# Substitutions in a minibinder against a phosphoglycerate mutase

Target, a phosphoglycerate mutase sequence from the Bacteroidota/Chlorobiota group: MRNYDHFPLKTNEVNINPKDWDICYASTLNRACETAKTIYQGEIISTDLIIEVPLTAFMKTNIHFPSMVWHVGGRIAWLFSSNTQKEDISGTKQRISAFMKIIEESGHKNILVVSHGFFMKVFAGQLKNQGFTGTIDFAPQNGKLYLFEK

Starting binder, 92 residues: QHPPRVVLFPAGSEEDEKVMKIVILAIKIAARIKAEFGGDEEAEEELEEFEEEEEEEEEEEEEALILLPFILGLMLAQKEAEEEEEEEEEEQ

Predicted structure:
């Protein structure tokens, strides 16, 4: 396993100069805010619309299941709209739709979005549904840029 | 006039790479089950976008196939218990 302290910024062959970003939207979670300030010196807008998909226990139990069970179970519960989760897949898509409306109405051309791995998988899917082209790794990597354009 | 370019930048996730792979594989399998037996073709269509053209991860896929039936069984048992409580409350 690679050490996070030695984790380089993985810039794919993306044809975007970082100085050409017009605006940055960042998740309100601390790690995203700190990352955004580190990589971008322009206007940064923090929003709850792009926070990570919440993960809560998918059942009430005194049994100490491995962490993997709770992680997988929580995401499956999210898919099946279980009331154990604060948000289901439909709710996640609604946040994304609201956010896309904001960036579309902003008029900015080059938009940086600093967010989180599971949310970004869903977001990438919605971008493709809106006619954007791009690719994202199966497991999104910290510090890697994923370009989507229409 | 000019269409936007959106650049996604992950700033840390609670799931590490292995956990994320297993989660995504489990979701893909569950979505296919849901669409095939539940008639929700939109769920399957949506989740095809989680699938990239990558080499399959044999260990992660094997873990997903073991975990998924177990988790689905627990979720079903929990749902039945909740429905029984609601029926008892309505009878009072």
């Amino acid at each position: 396993m690679r050490n996070y302290d030695h984790f380089p910024l993985k810039t794919n062959e993306v044809n975007i100069n970082p100085k050409d970003w017009d605006i940055c939207y960042a998740s309100t979670l601390n790690r995203a805010c700190e990352t955004a300030k580190t990589i971008y010196q322009g206007e940064i807008i923090s929003t709850d619309l792009i926070i990570e998909v919440p993960l809560t226990a998918f059942m009430k139990t005194n049994i100490h299941f491995p962490s993997m069970v709770w992680h997988v179970g929580g995401r499956i519960a999210w898919l099946f709209s279980s009331n154990t989760q604060k948000e289901d897949i439909s709710g996640t898509k609604q946040r994304i739709s609201a956010f896309m409306k904001i960036i579309e109405e902003s008029g900015h051309k080059n938009i940086l979005v600093v967010s989180h791995g599971f949310f970004m998988k869903v977001f990438a899917g919605q971008l493709k549904n809106q006619g954007f082209t791009g690719t994202i790794d199966f497991a999104p990597q910290n510090g890697k840029l994923y370009l989507f354009e229409k | 006039q000019h269409p936007p370019r959106v650049v996604l930048f992950p700033a840390g996730s609670e799931e590490d790479e292995k956990v994320m792979k297993i989660v995504i594989l489990a979701i893909k399998i569950a979505a296919r089950i849901k669409a095939e037996f539940g008639g929700d073709e939109e769920a399957e269509e949506e989740l095809e976008e989680f699938e990239e053209e990558e080499e399959e991860e044999e260990e992660e896929e094997e873990e997903a196939l073991i975990l998924l039936p177990f988790i689905l069984g627990l979720m079903l048992a929990q749902k039945e218990a909740e429905e029984e409580e609601e029926e008892e409350e309505e009878e009072q």

The binder's strand pairs with the target's backbone around I111–S115 and G143–F148. Its first helix lies against target H71, R75, F118 and F138, its second approaches I89 and K93, and its third covers hydrophobic residues including F58, F65 and I76. Every structure here, and every gain, loss or tie, is a computed estimate rather than a measurement.

## The first helix, the strand and their neighbors

Trial 1 makes E17→N and A26→L in the binder's first helix, and the design is predicted to bind far worse than the start. Both positions have only marginal target contact before and after. Elsewhere, binder I22 loses target M68, and binder I24 loses F118 and K121. The bulkier leucine may shift the helix, but neither substitution is tested alone.

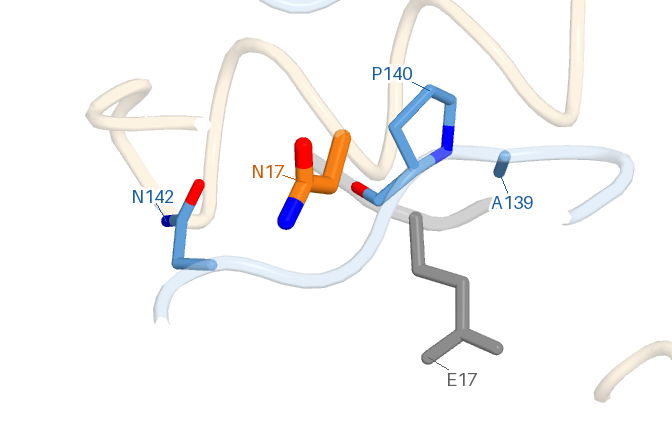
E17→N near target A139, P140 and N142, with the old side chain gray, the new one orange and target residues blue. Only one of the repeated predictions is pictured each time, with dashes for its possible hydrogen bonds; a bond that most other predictions lack is treated as absent in the text.

Trial 2 combines V7→T in the strand with I71→V in the third helix, leaving predicted affinity about level. Threonine, branched like valine, keeps the backbone pairing and adds a hydrogen bond to target W21. The shorter V71 retains target F58 and G73 but loses V72. The start remains the running best.

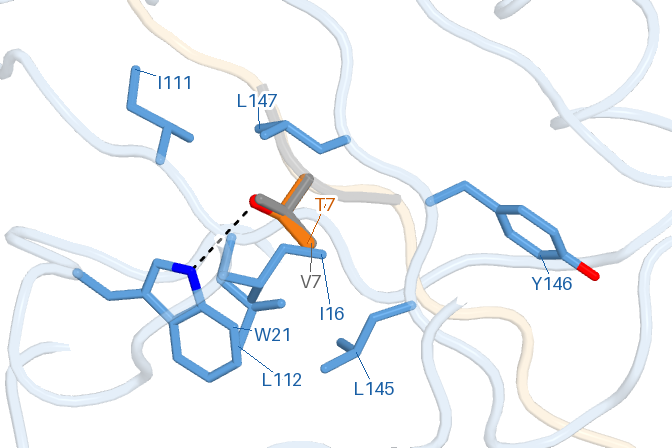
V7→T among target W21, L112 and L145.

In trial 3, F9→Y and I27→M together are expected to enhance affinity. Tyrosine keeps the ring against target T35, I39 and L145 and adds a hydrogen bond to N12. In the first helix, methionine retains target R75, W78 and F118 while reaching I76 and L79, plausibly because a flexible chain fits this largely hydrophobic surface. Either could be responsible, and both enter the running best.

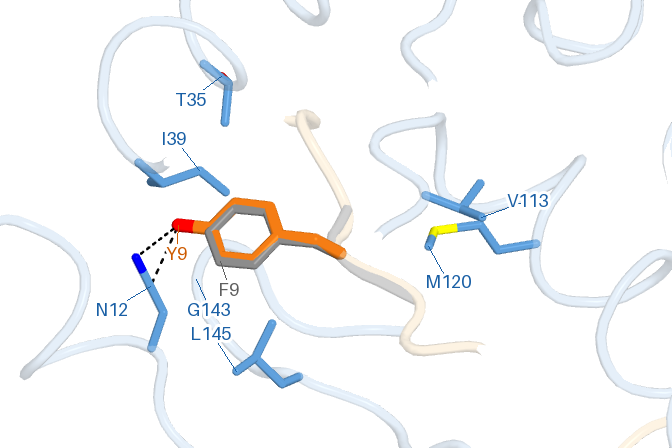
F9→Y with target N12, T35, I39 and L145.

With E17→M and M75→R in trial 4, the modelled interaction gets weaker. M17 keeps target A139 and adds Q141. In the third helix, M75 lies against target F58, G73, I76 and A77, whereas arginine merely grazes F80. A charge probably suits that nonpolar patch poorly, and the pair is dropped.

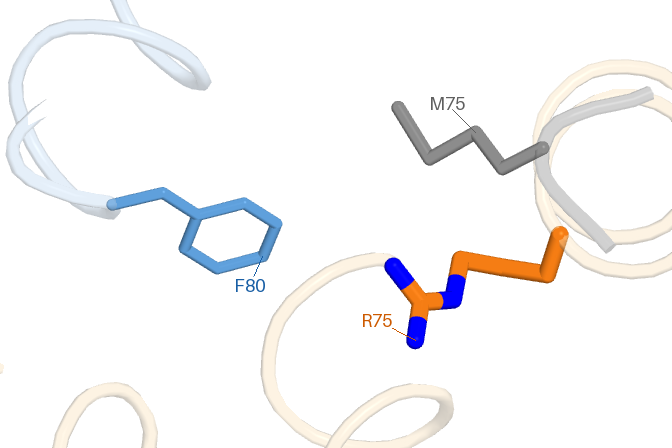
M75→R near target F80, with the old binder laid onto the new pose.

Trial 5 introduces P3→D, S13→D and L67→I, with no appreciable change in predicted binding. Binder position 3 still touches target K150. D13 gives up a backbone hydrogen bond to target N142, while I67 stays hydrophobic against target M68 and adds V69. These small differences may offset each other, and none is kept.

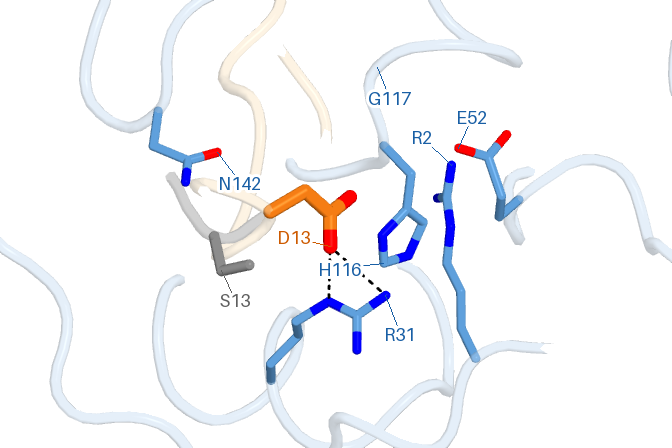
S13→D near target R31, E52 and N142.

## Around target F138 and along the strand

Trial 6, I24→L with E52→W, is predicted to bind more tightly. L24 keeps target F138 but loses K121. At binder loop position 52, glutamate only brushes F138, while tryptophan rests against it, offering a broad surface to the aromatic ring. Nearby, binder F50 gains target W78, and binder E51 gains a backbone hydrogen bond to K121. The credit cannot be divided, and this becomes the running best.

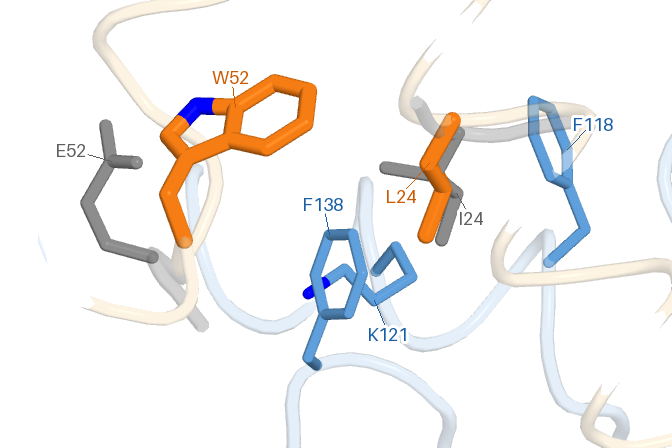
I24→L and E52→W with target F118, K121 and F138.

Trial 7 makes E53→K and L67→E, which are expected to reduce affinity sharply. Binder E53 lies against target F138, a contact lysine nearly loses. E67 still meets target M68, but puts a carboxylate beside a nonpolar side chain. That mismatch would fit the tolerance of isoleucine in trial 5, though the contacts alone do not explain so large a drop. Neither is kept.

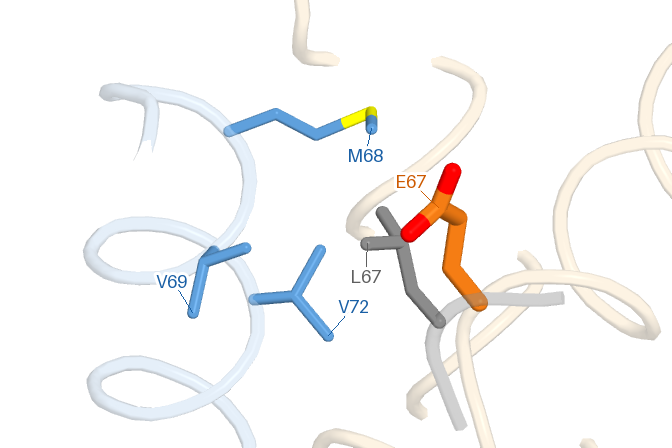
L67→E beside target M68, V69 and V72.

R5→Y and E46→W, in trial 8, give a design predicted to bind worse than the running best. Y5 preserves the strand pairing, losing target W21 but gaining N110 and L147. In the second helix, W46 reaches target W78 and L79 but forfeits the salt bridge to K93. Binder A43 and L47 both lose target L79, suggesting that the large ring displaces existing packing.

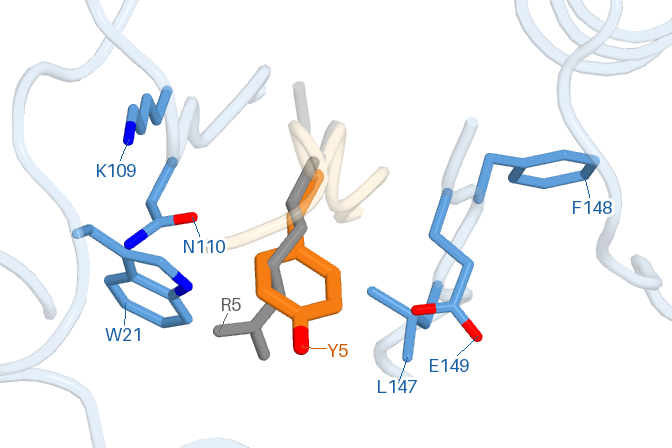
R5→Y among target W21, N110, L147 and E149.

Trial 9 pairs V7→T with E15→F, and predicted affinity is essentially unchanged. T7 keeps its backbone bonds but loses target L147. In the binder loop after the strand, F15 retains target H71 and removes both a salt bridge to R75 and an unfavorable approach to target E52. Those effects may cancel, and the running best stands.

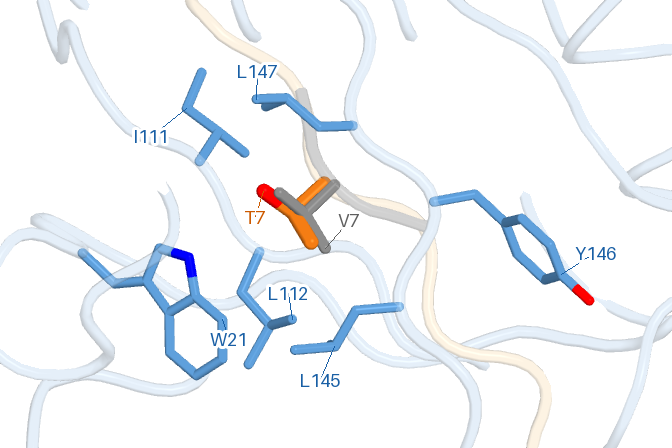
V7→T beside target W21, L112, L145 and L147.

In trial 10, E51→P and E53→G weaken the modelled interaction. Proline keeps the backbone hydrogen bond to target K121 and touches G125, but gives up I136 and the salt bridge to K128. Glycine has no side chain to lay against target F138. Both also alter the loop's flexibility, so shape may matter alongside the lost contacts. The pair is discarded.

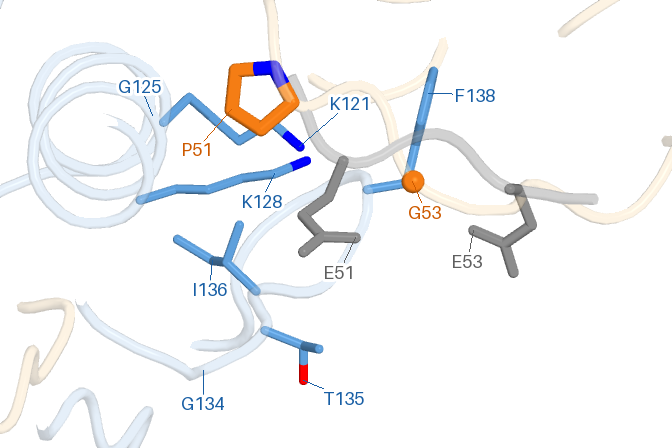
E51→P and E53→G near target K121, K128, I136 and F138.

## The strand's ends and the binder's N-terminus

Trial 11 brings P4→E, P10→N and L25→Y, and the design is predicted to bind better. E4 loses side-chain contact with target F132 and K150, but adds backbone pairing with K109 to its pairing with K150. N10 hydrogen-bonds to the backbone of target G117, P140 and Q141, and extends the strand pairing to K144. Y25 meets target F138, as leucine does.

Proline lacks a backbone NH, so replacing it plausibly lets the strand pair more fully at both ends. No substitution is isolated, and all three join the running best.

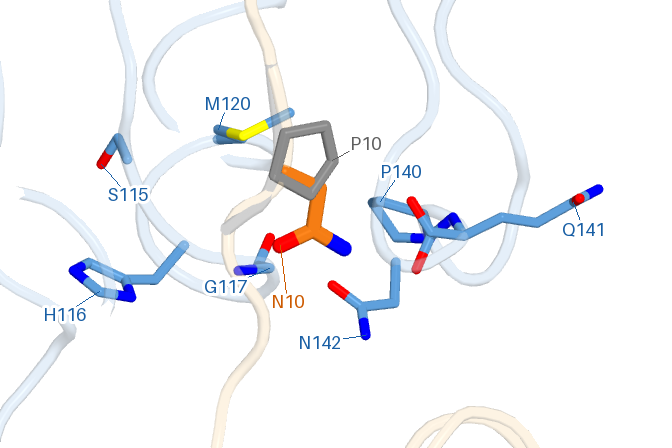
P10→N among target G117, M120, P140, Q141 and N142.

Trial 12, H2→P with W52→E, is predicted to bind more weakly. Binder H2 touches and hydrogen-bonds to target E104, whereas proline keeps only a glancing contact. Restoring glutamate at binder position 52 likewise leaves little contact with target F138. Either loss could account for the result, and neither substitution is kept.

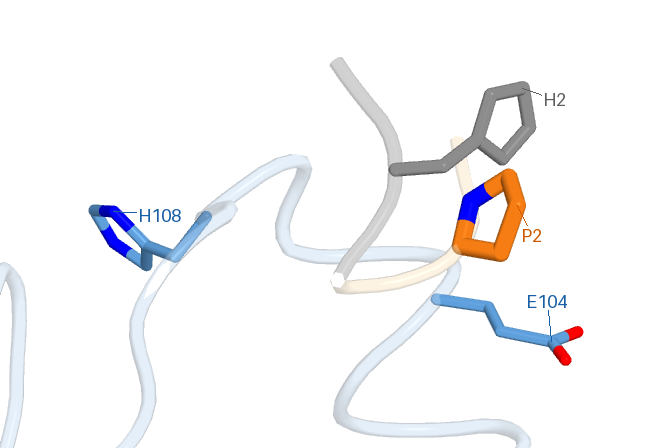
H2→P near target E104 and H108.

## The strand and the loop beside target F138

The combination in trial 13, V7→T, W52→E and M75→R, is expected to reduce affinity. T7 hydrogen-bonds to target W21 but loses L147, and binder E52 only skims target I136 and F138. R75 in the binder trades target F58, I76 and A77 for a hydrogen bond to S82. Since V7→T appears in two neutral trials, the lost hydrophobic contacts at 52 and 75 are the likelier causes.

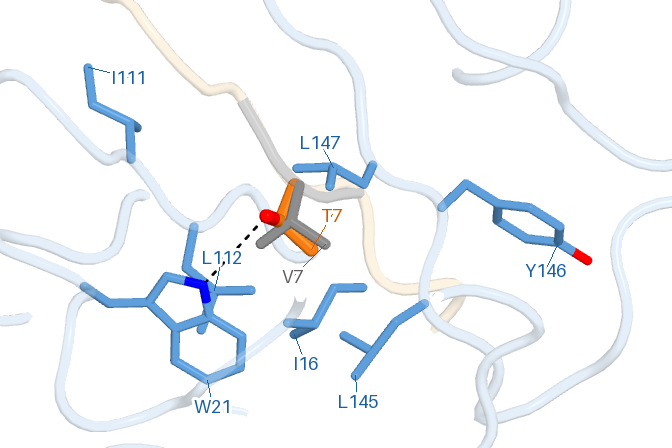
V7→T with target W21, I111, L112 and L147.

Trial 14 tests V7→T, V19→E and W52→E, and the modelled interaction again gets weaker. T7 behaves as in trial 13. In the first helix, E19 keeps target M68 but loses H71, while binder E52 has no lasting target contact. Every trial that removes W52 fares worse, which supports a role for its ring, although other substitutions always accompany it. The trial 11 design remains the running best.

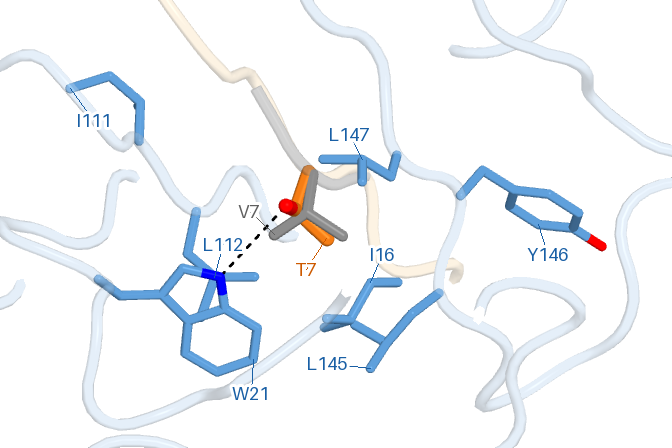
V7→T near target W21, L145 and L147.

Trial 15 makes R5→D and E49→D, and predicted binding holds roughly steady. D5 loses target W21 and hydrogen bonds to D20 and N110, and sits near the like-charged E149, yet retains the backbone pairing. In the second helix, D49 exchanges a salt bridge to target K93 and a hydrogen bond to Q126 for a hydrogen bond to N129. These polar side-chain contacts appear dispensable, but the pair is not adopted.

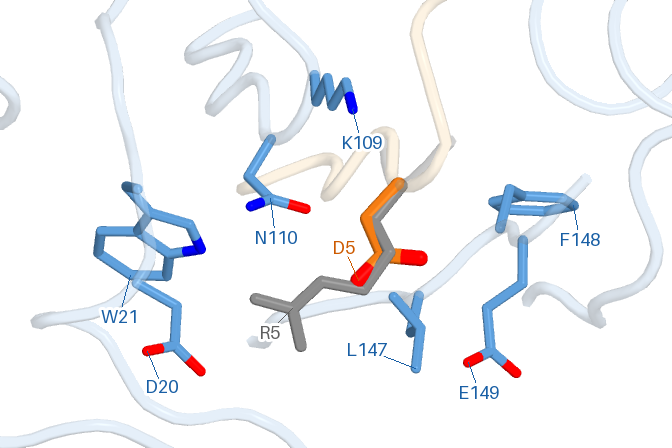
R5→D among target D20, W21, N110 and E149.

With Q1→K and F50→L in trial 16, the design is predicted to bind worse. K1 makes firmer contact with target G107 and K109. Binder F50 spans target W78, I89, K121 and V122, while leucine reaches only the latter two. The backbone hydrogen bond to target K121 also passes from binder E51 to L50. The smaller side chain probably underfills this site, and the running best stays.

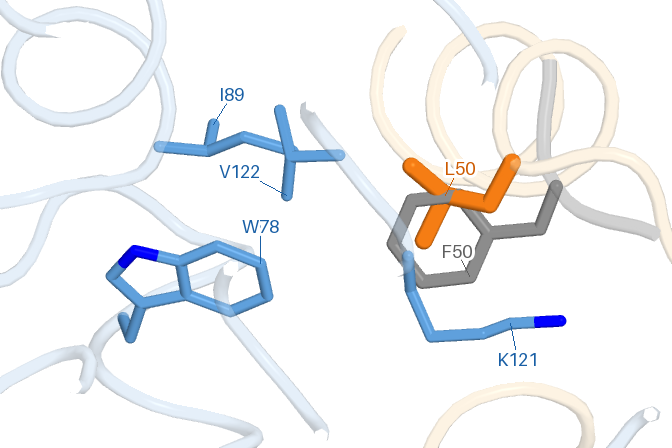
F50→L with target W78, I89, K121 and V122.

## What the predictions favor at this site

The best design overall comes from trial 11 and carries P4→E, F9→Y, P10→N, I24→L, L25→Y, I27→M and E52→W. It has a confidently modelled interface and is predicted to bind far better than the start.

Its sequence: QHPERVVLYNAGSEEDEKVMKIVLYAMKIAARIKAEFGGDEEAEEELEEFEWEEEEEEEEEEEALILLPFILGLMLAQKEAEEEEEEEEEEQ

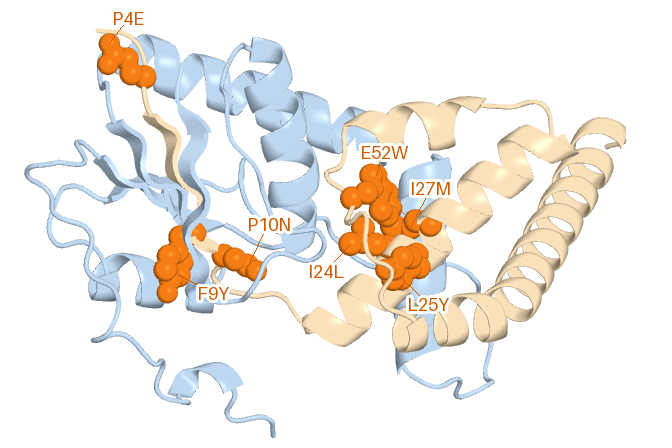
The whole final complex, with the target pale blue, the binder pale orange and side chains that differ from the start as orange spheres.

The predictions favor a binder strand that pairs fully with the target's backbone, without proline at 4 or 10. The best design has asparagine at 10 to bond with target backbone groups and tyrosine at 9 against target T35 and I39. Binder positions 5 and 7 look more permissive, tolerating aspartate and threonine with the pairing intact.

Along the helices and loop, the predictions favor hydrophobic coverage: binder W52, L24 and Y25 around target F138, binder F50 between target W78 and V122, and methionines at binder 27 and 75 against the target's I76 region. Glutamates at binder 46 and 51 supply salt bridges to target K93 and K128, and binder E53 adds contact with F138.

They disfavor designs with a charge at binder 19, 52, 67 or 75, a smaller side chain at 50, extra bulk at 26 or 46, or proline and glycine at 51 and 53. Replacements at binder 17 and lysine at 53 also appear only in designs predicted to bind worse. Because every trial combines substitutions, each of these single-position preferences remains an inference.